# Shaping a minibinder against a Flavobacterium Roadblock/LAMTOR2 protein

A methionine lay across from three of the binder's side chains, on a helix of our target, a Roadblock/LAMTOR2 domain-containing protein from Flavobacterium. Nothing here was measured: structures and outcomes alike came from computation.

The target sequence: MDLNQLEKTGLEAALVFDKNGDVVDSLNIENSINIAAMSNVIFTMCKEMLEDMKFNDLKQIVLKTDSGLLVGNKLSDDLFLITTTNDISKLGLLLKVIDNLVLKL

The starting 79-residue minibinder: DNENVKILKKILKILKKLDKSDDPENKKIFIEILKILKKMKEENTKSGETLAKNSTDEIFQIAITFLIFAVKRRIKKLQ

That methionine, M38, met binder I59, F60 and A63. Binder helix 3 followed the target's hydrophobic strip of M38, V41, I42, M45 and M49, with polar contacts at either end, while helix 1 ran alongside. Each step was compared with the current lead, the best design up to then.

## E58→Y and F66→K

When E58→Y and F66→K were engineered in together, the target found a far looser partner, by prediction. E58 had hydrogen-bonded to target T65 and S67, and F66 had rested against target I42, M45, C46 and M49. The variant could not be placed reliably. Burying lysine's charge was plausibly costly, but neither substitution could be blamed alone.

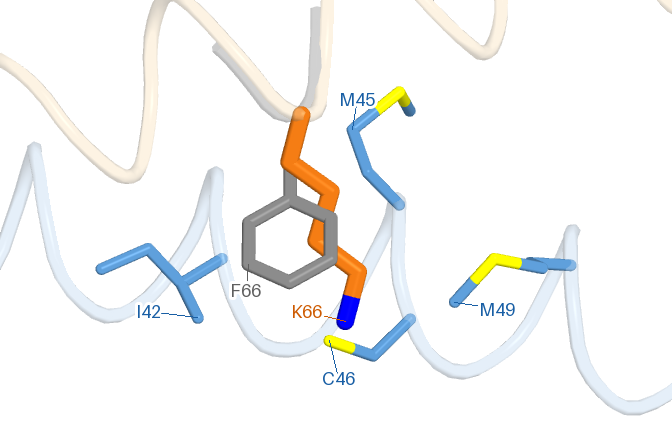
F66→K laid onto the earlier pose, with the old side chain gray, the new one orange, and target I42, M45, C46 and M49 blue. Each close-up shows one of several predicted models, with close polar atoms joined by dashes; the description keeps to bonds found in a majority of the models.

## F66→L

F66→L appeared beneficial to predicted binding, and became the current lead. Leucine on helix 3 kept target I42 and M45 but gave up C46 and M49. Perhaps a smaller hydrophobic side chain fitted more comfortably than the ring.

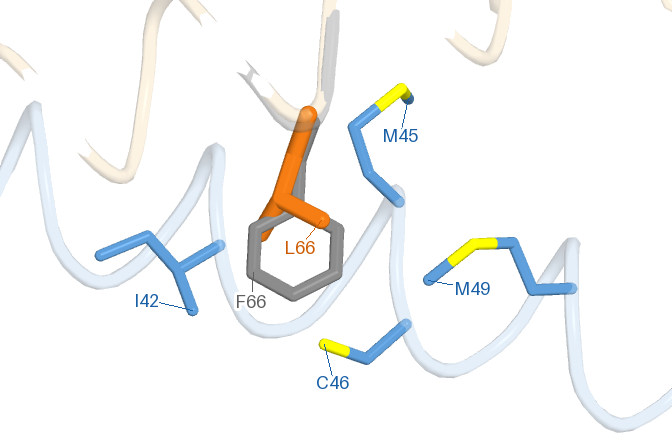
F66→L with target I42, M45, C46 and M49.

## E58→I

So, E58→I versus the current lead: the variant was predicted to bind more weakly. Isoleucine's side chain could not hydrogen-bond to the hydroxyls of target T65 and S67, and found no lasting contact instead. We kept glutamate.

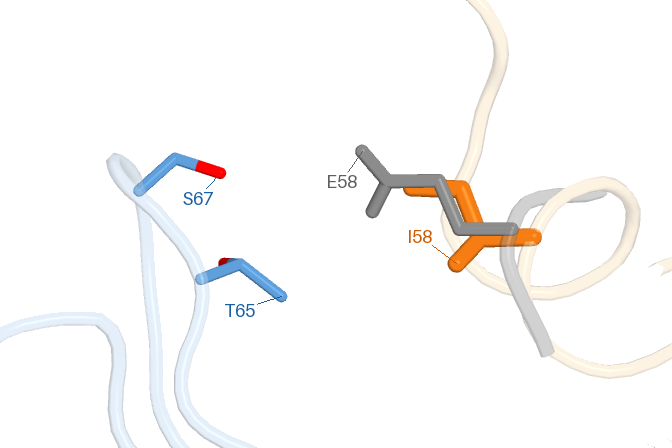
E58→I with target T65 and S67.

## F69→W

With F69→W applied, predicted binding was enhanced, and we carried it forward. The larger ring kept target M49 and added E48, while binder V5 reached target M38. Binder L15, K16 and K77 lost contacts with target M45, T44 and D52, respectively, so the benefit may have involved a shift across the interface.

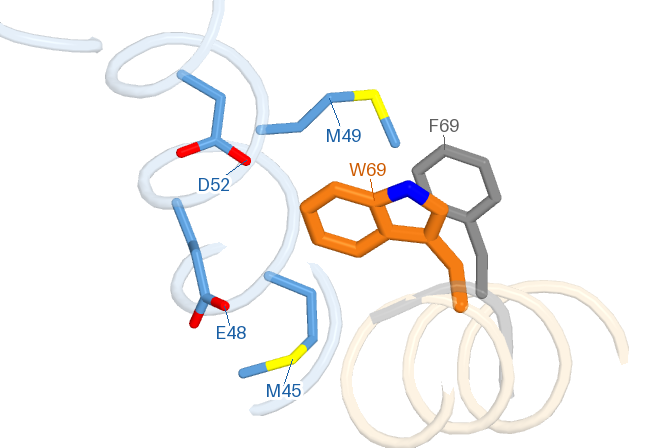
F69→W with target M45, E48, M49 and D52.

## I59→L

Given I59→L, the target found an essentially unchanged partner in the model. Leucine added target I35 and I42 to M38 and L70, but binder E58 lost its hydrogen bond to target S67. Gain and loss may have cancelled, and isoleucine stayed.

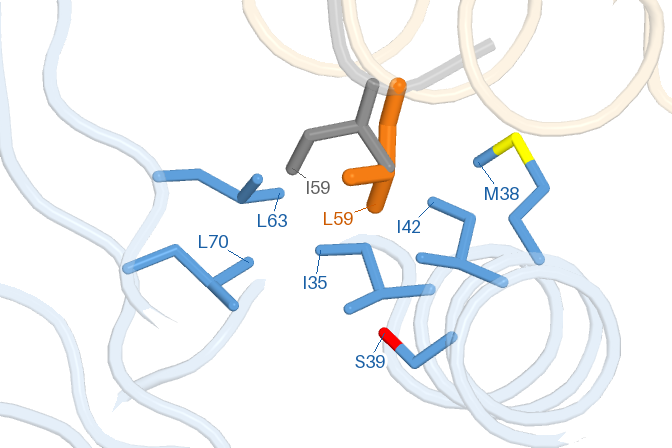
I59→L with target I35, M38, I42 and L70.

## N2→S

N2→S appeared inconsequential for computed binding. Asparagine, at the start of helix 1, had hydrogen-bonded to target N34, which the shorter serine only grazed. That peripheral bond seemed dispensable, though N2 remained.

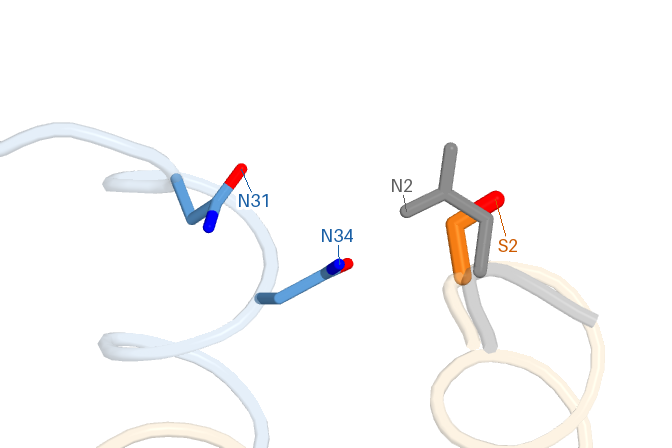
N2→S with target N31 and N34.

## L66→G

So, L66→G against the current lead: predicted binding was far weaker. Leucine had covered target I42 and M45, whereas glycine scarcely reached M45. Removing the side chain probably left a hydrophobic gap and may have loosened the helix. Leucine stayed.

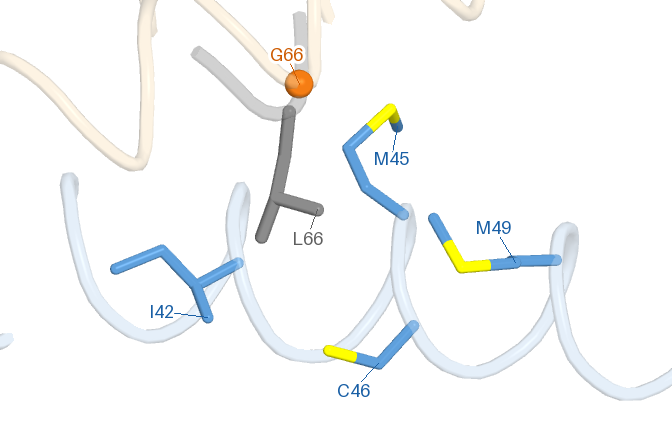
L66→G with target I42, M45, C46 and M49.

## W69→Y

With W69→Y in place, modelled binding was reduced. Tyrosine held target M49 but lost E48, and binder L15, K16 and K77 regained their old contacts. The interface resembled the phenylalanine version, suggesting that the smaller rings settled into a less favorable arrangement. We kept tryptophan.

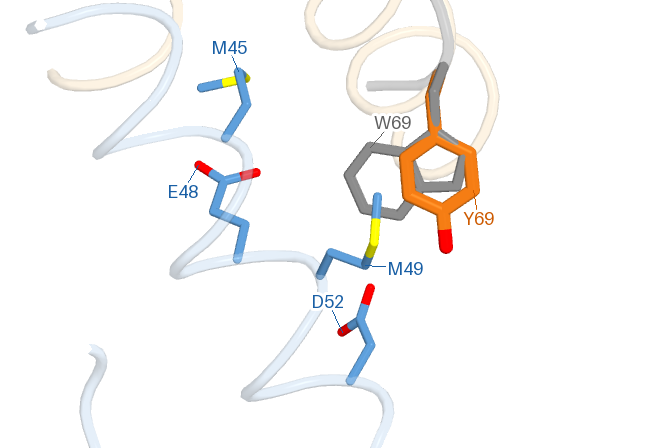
W69→Y with target M45, E48, M49 and D52.

## A63→L

Once A63→L was built in, the target was predicted to find a far looser partner. Alanine had nestled against target M38, V41 and I42, and with leucine no dependable pose emerged. There was probably room for little more than a methyl group, so alanine stayed.

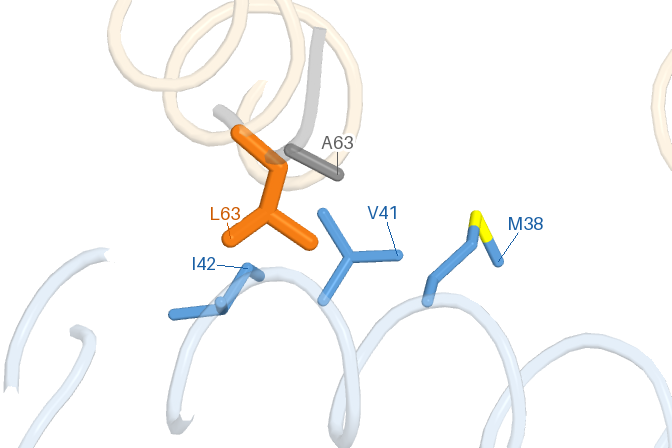
A63→L laid onto the earlier pose, with target M38, V41 and I42.

## R73→Y

R73→Y appeared severely detrimental to predicted binding, and was dropped. Arginine, late in helix 3, had formed salt bridges with target E48 and D52, while neutral tyrosine held no stable contact. Binder N2, V5 and W69 also lost contacts, although K16 regained target T44. The charge pairing seemed to anchor the wider interface.

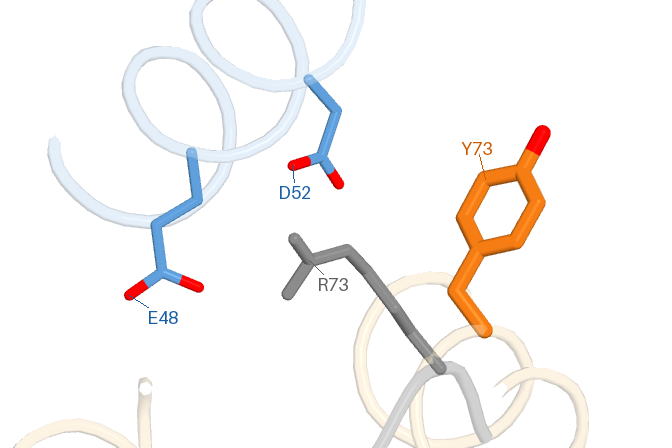
R73→Y with target E48 and D52.

## S55→L and T56→H

So, S55→L with T56→H versus the current lead: the variant was predicted to bind more tightly, and took over. Early in helix 3, serine had only brushed target S67, and threonine N31 and M38. Leucine now lay against target G68 and T84, while histidine pressed on N31 and M38 and hydrogen-bonded to N34. Binder K9 lost target A37. The longer side chains probably filled unused space, but their shares could not be separated.

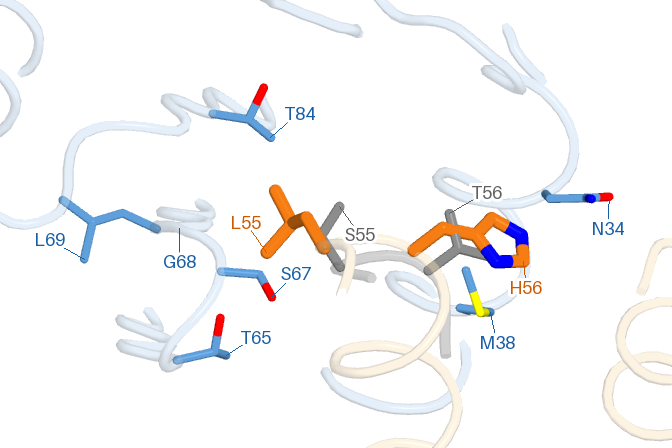
S55→L and T56→H with target N34, M38, G68 and T84.

## A70→G

With A70→G applied, computed binding was enhanced, and glycine was carried forward. Alanine's contact with target M45 almost vanished, but binder W69 now reached M45, and binder K9 recovered target A37. Glycine usually destabilizes helices, and binder D19 came near the like-charged target E48. Perhaps the room freed for closer packing outweighed both.

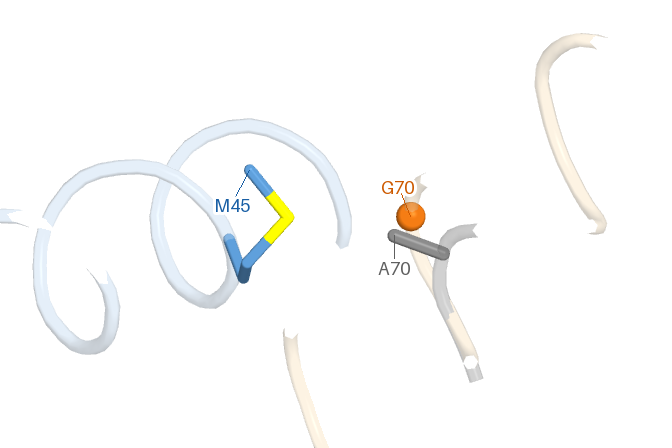
A70→G with target M45.

## I62→V

Offered I62→V, the target found much the same partner, by prediction. Valine kept target I42 and picked up target L63, which binder I59 lost. The hydrophobic contact seemed merely redistributed, and isoleucine stayed.

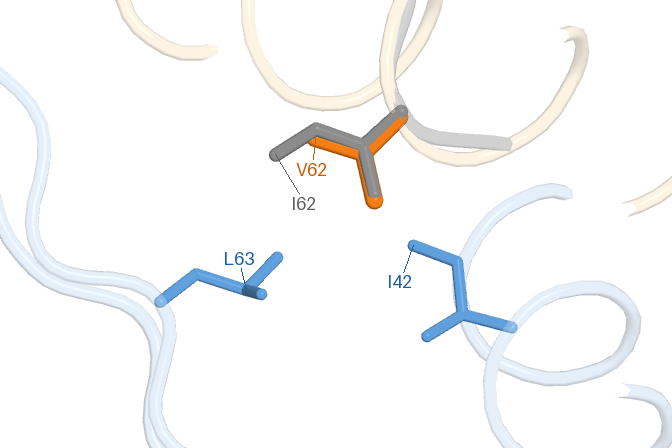
I62→V with target I42 and L63.

## V5→L

V5→L appeared detrimental to modelled binding. Both side chains met target N34 and M38, but binder K9 lost its salt bridge to target D22. The extra bulk may have nudged helix 1, though these contacts did not settle the cause. Valine stayed.

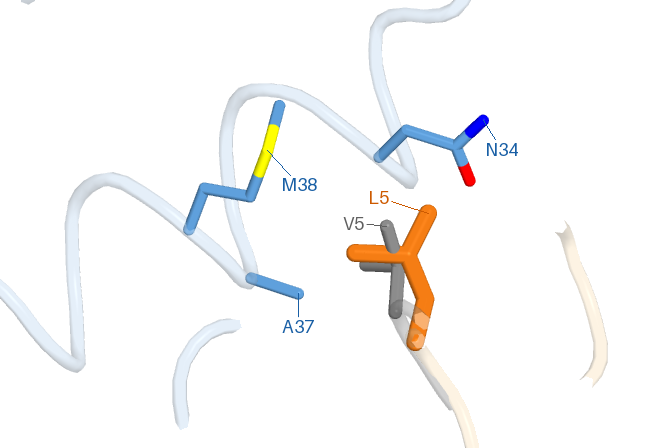
V5→L with target N34, A37 and M38.

## E58→M

So, E58→M against the current lead: the variant was expected to bind more weakly. Methionine still touched target T65 but lost glutamate's hydrogen bonds to T65, S67 and the backbone of D66 and S67. Binder L55, I59 and W69 each shed a contact too. As with isoleucine, a nonpolar group seemed unsuited to this loop, and we discarded it.

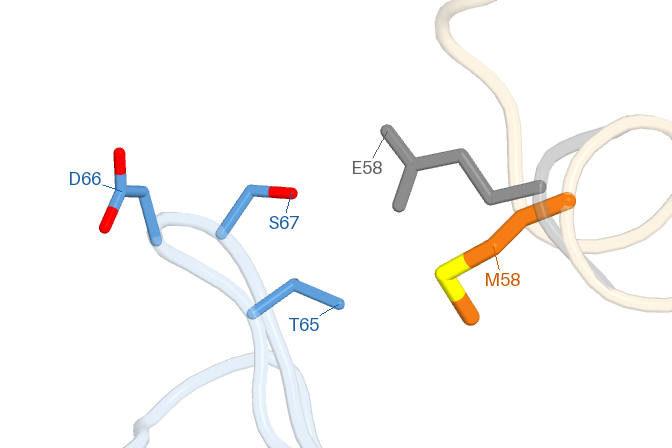
E58→M with target T65, D66 and S67.

## K9→Q

With K9→Q on helix 1, predicted binding was maintained. Glutamine kept target A37 but lost the salt bridge to D22. That bridge thus seemed to matter little, and was unlikely to explain the V5→L result alone. Lysine remained.

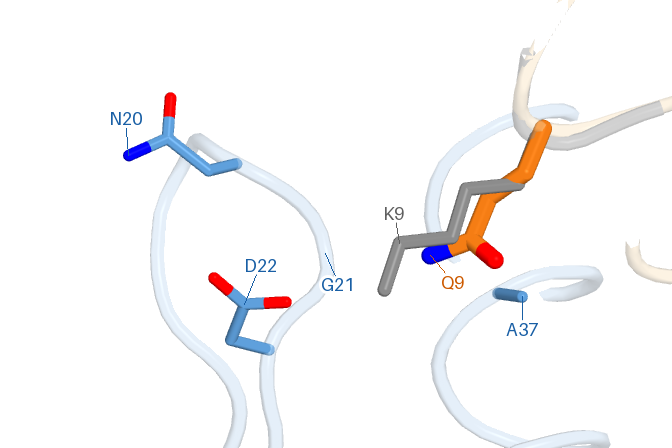
K9→Q with target D22 and A37.

## W69→R

When W69→R was introduced, the target found a roughly unchanged partner in the model. Tryptophan had covered target M45, E48 and M49, yet arginine made no persistent contact. The contacts did not explain this tolerance, though nearby acidic residues might have favored a positive charge. Tryptophan stayed.

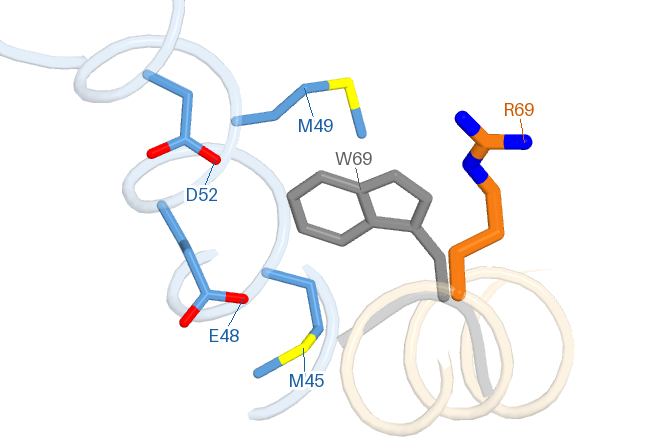
W69→R with target M45, E48, M49 and D52.

## E58→Q

E58→Q appeared inconsequential for predicted binding. Glutamine kept the hydrogen bonds to target T65 and S67, including the S67 backbone, but lost the D66 backbone. Hydrogen bonding evidently mattered more than charge. The current lead stood.

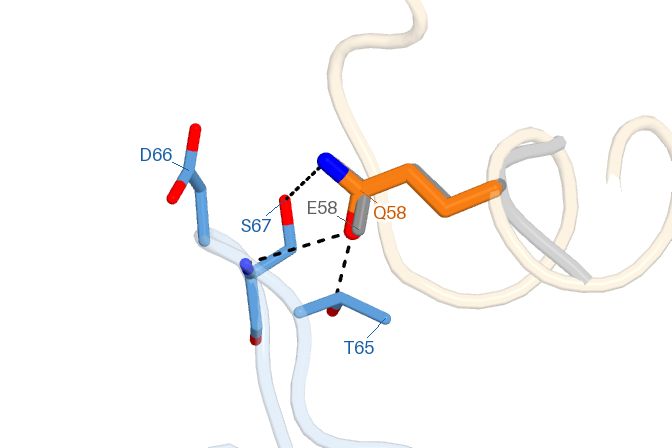
E58→Q with target T65, D66 and S67.

## E58→D

So, E58→D versus the current lead: they were predicted to bind about equally. The shorter aspartate lost the backbone bonds but still hydrogen-bonded to target T65 and S67, which apparently sufficed. Glutamate stayed.

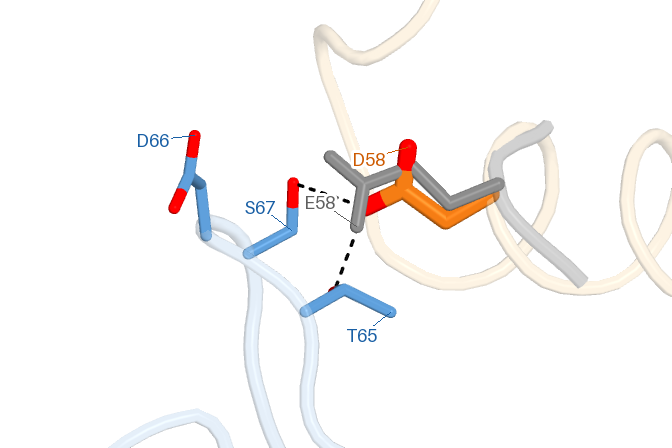
E58→D with target T65, D66 and S67.

## The resulting design

The best design carried S55→L, T56→H, F66→L, F69→W and A70→G. It was predicted to bind far better than the start, with a confidently modelled interface.

Its sequence: DNENVKILKKILKILKKLDKSDDPENKKIFIEILKILKKMKEENTKSGETLAKNLHDEIFQIAITLLIWGVKRRIKKLQ

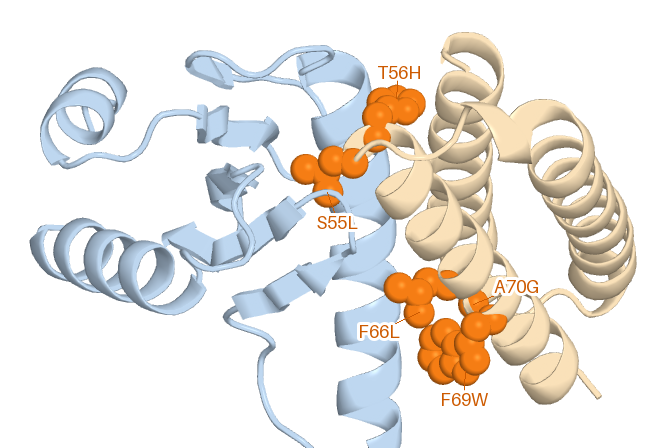
The final complex, with the target pale blue, the binder pale orange, and side chains that differ from the start as orange spheres.

## What this target wanted

The predictions favored a helix with carefully sized hydrophobic side chains along the target's methionine-rich strip. Binder position 63 needed to stay small, position 66 did best with leucine, and glycine beat alanine at 70. Leucine could replace isoleucine at 59, as could valine at 62. Tryptophan was the preferred ring at 69, although arginine matched it in a later design.

At the ends of that helix, the predictions favored polar anchors: glutamate, glutamine or aspartate at 58 for target T65 and S67, and arginine at 73 for target E48 and D52. Leucine at 55 and histidine at 56 helped as a pair. On helix 1, positions 2 and 9 tolerated the polar replacements tried.

The choices to avoid, by these predictions, were extra bulk at 63 or 5, glycine at 66, nonpolar side chains at 58, and tyrosine at 69 or 73.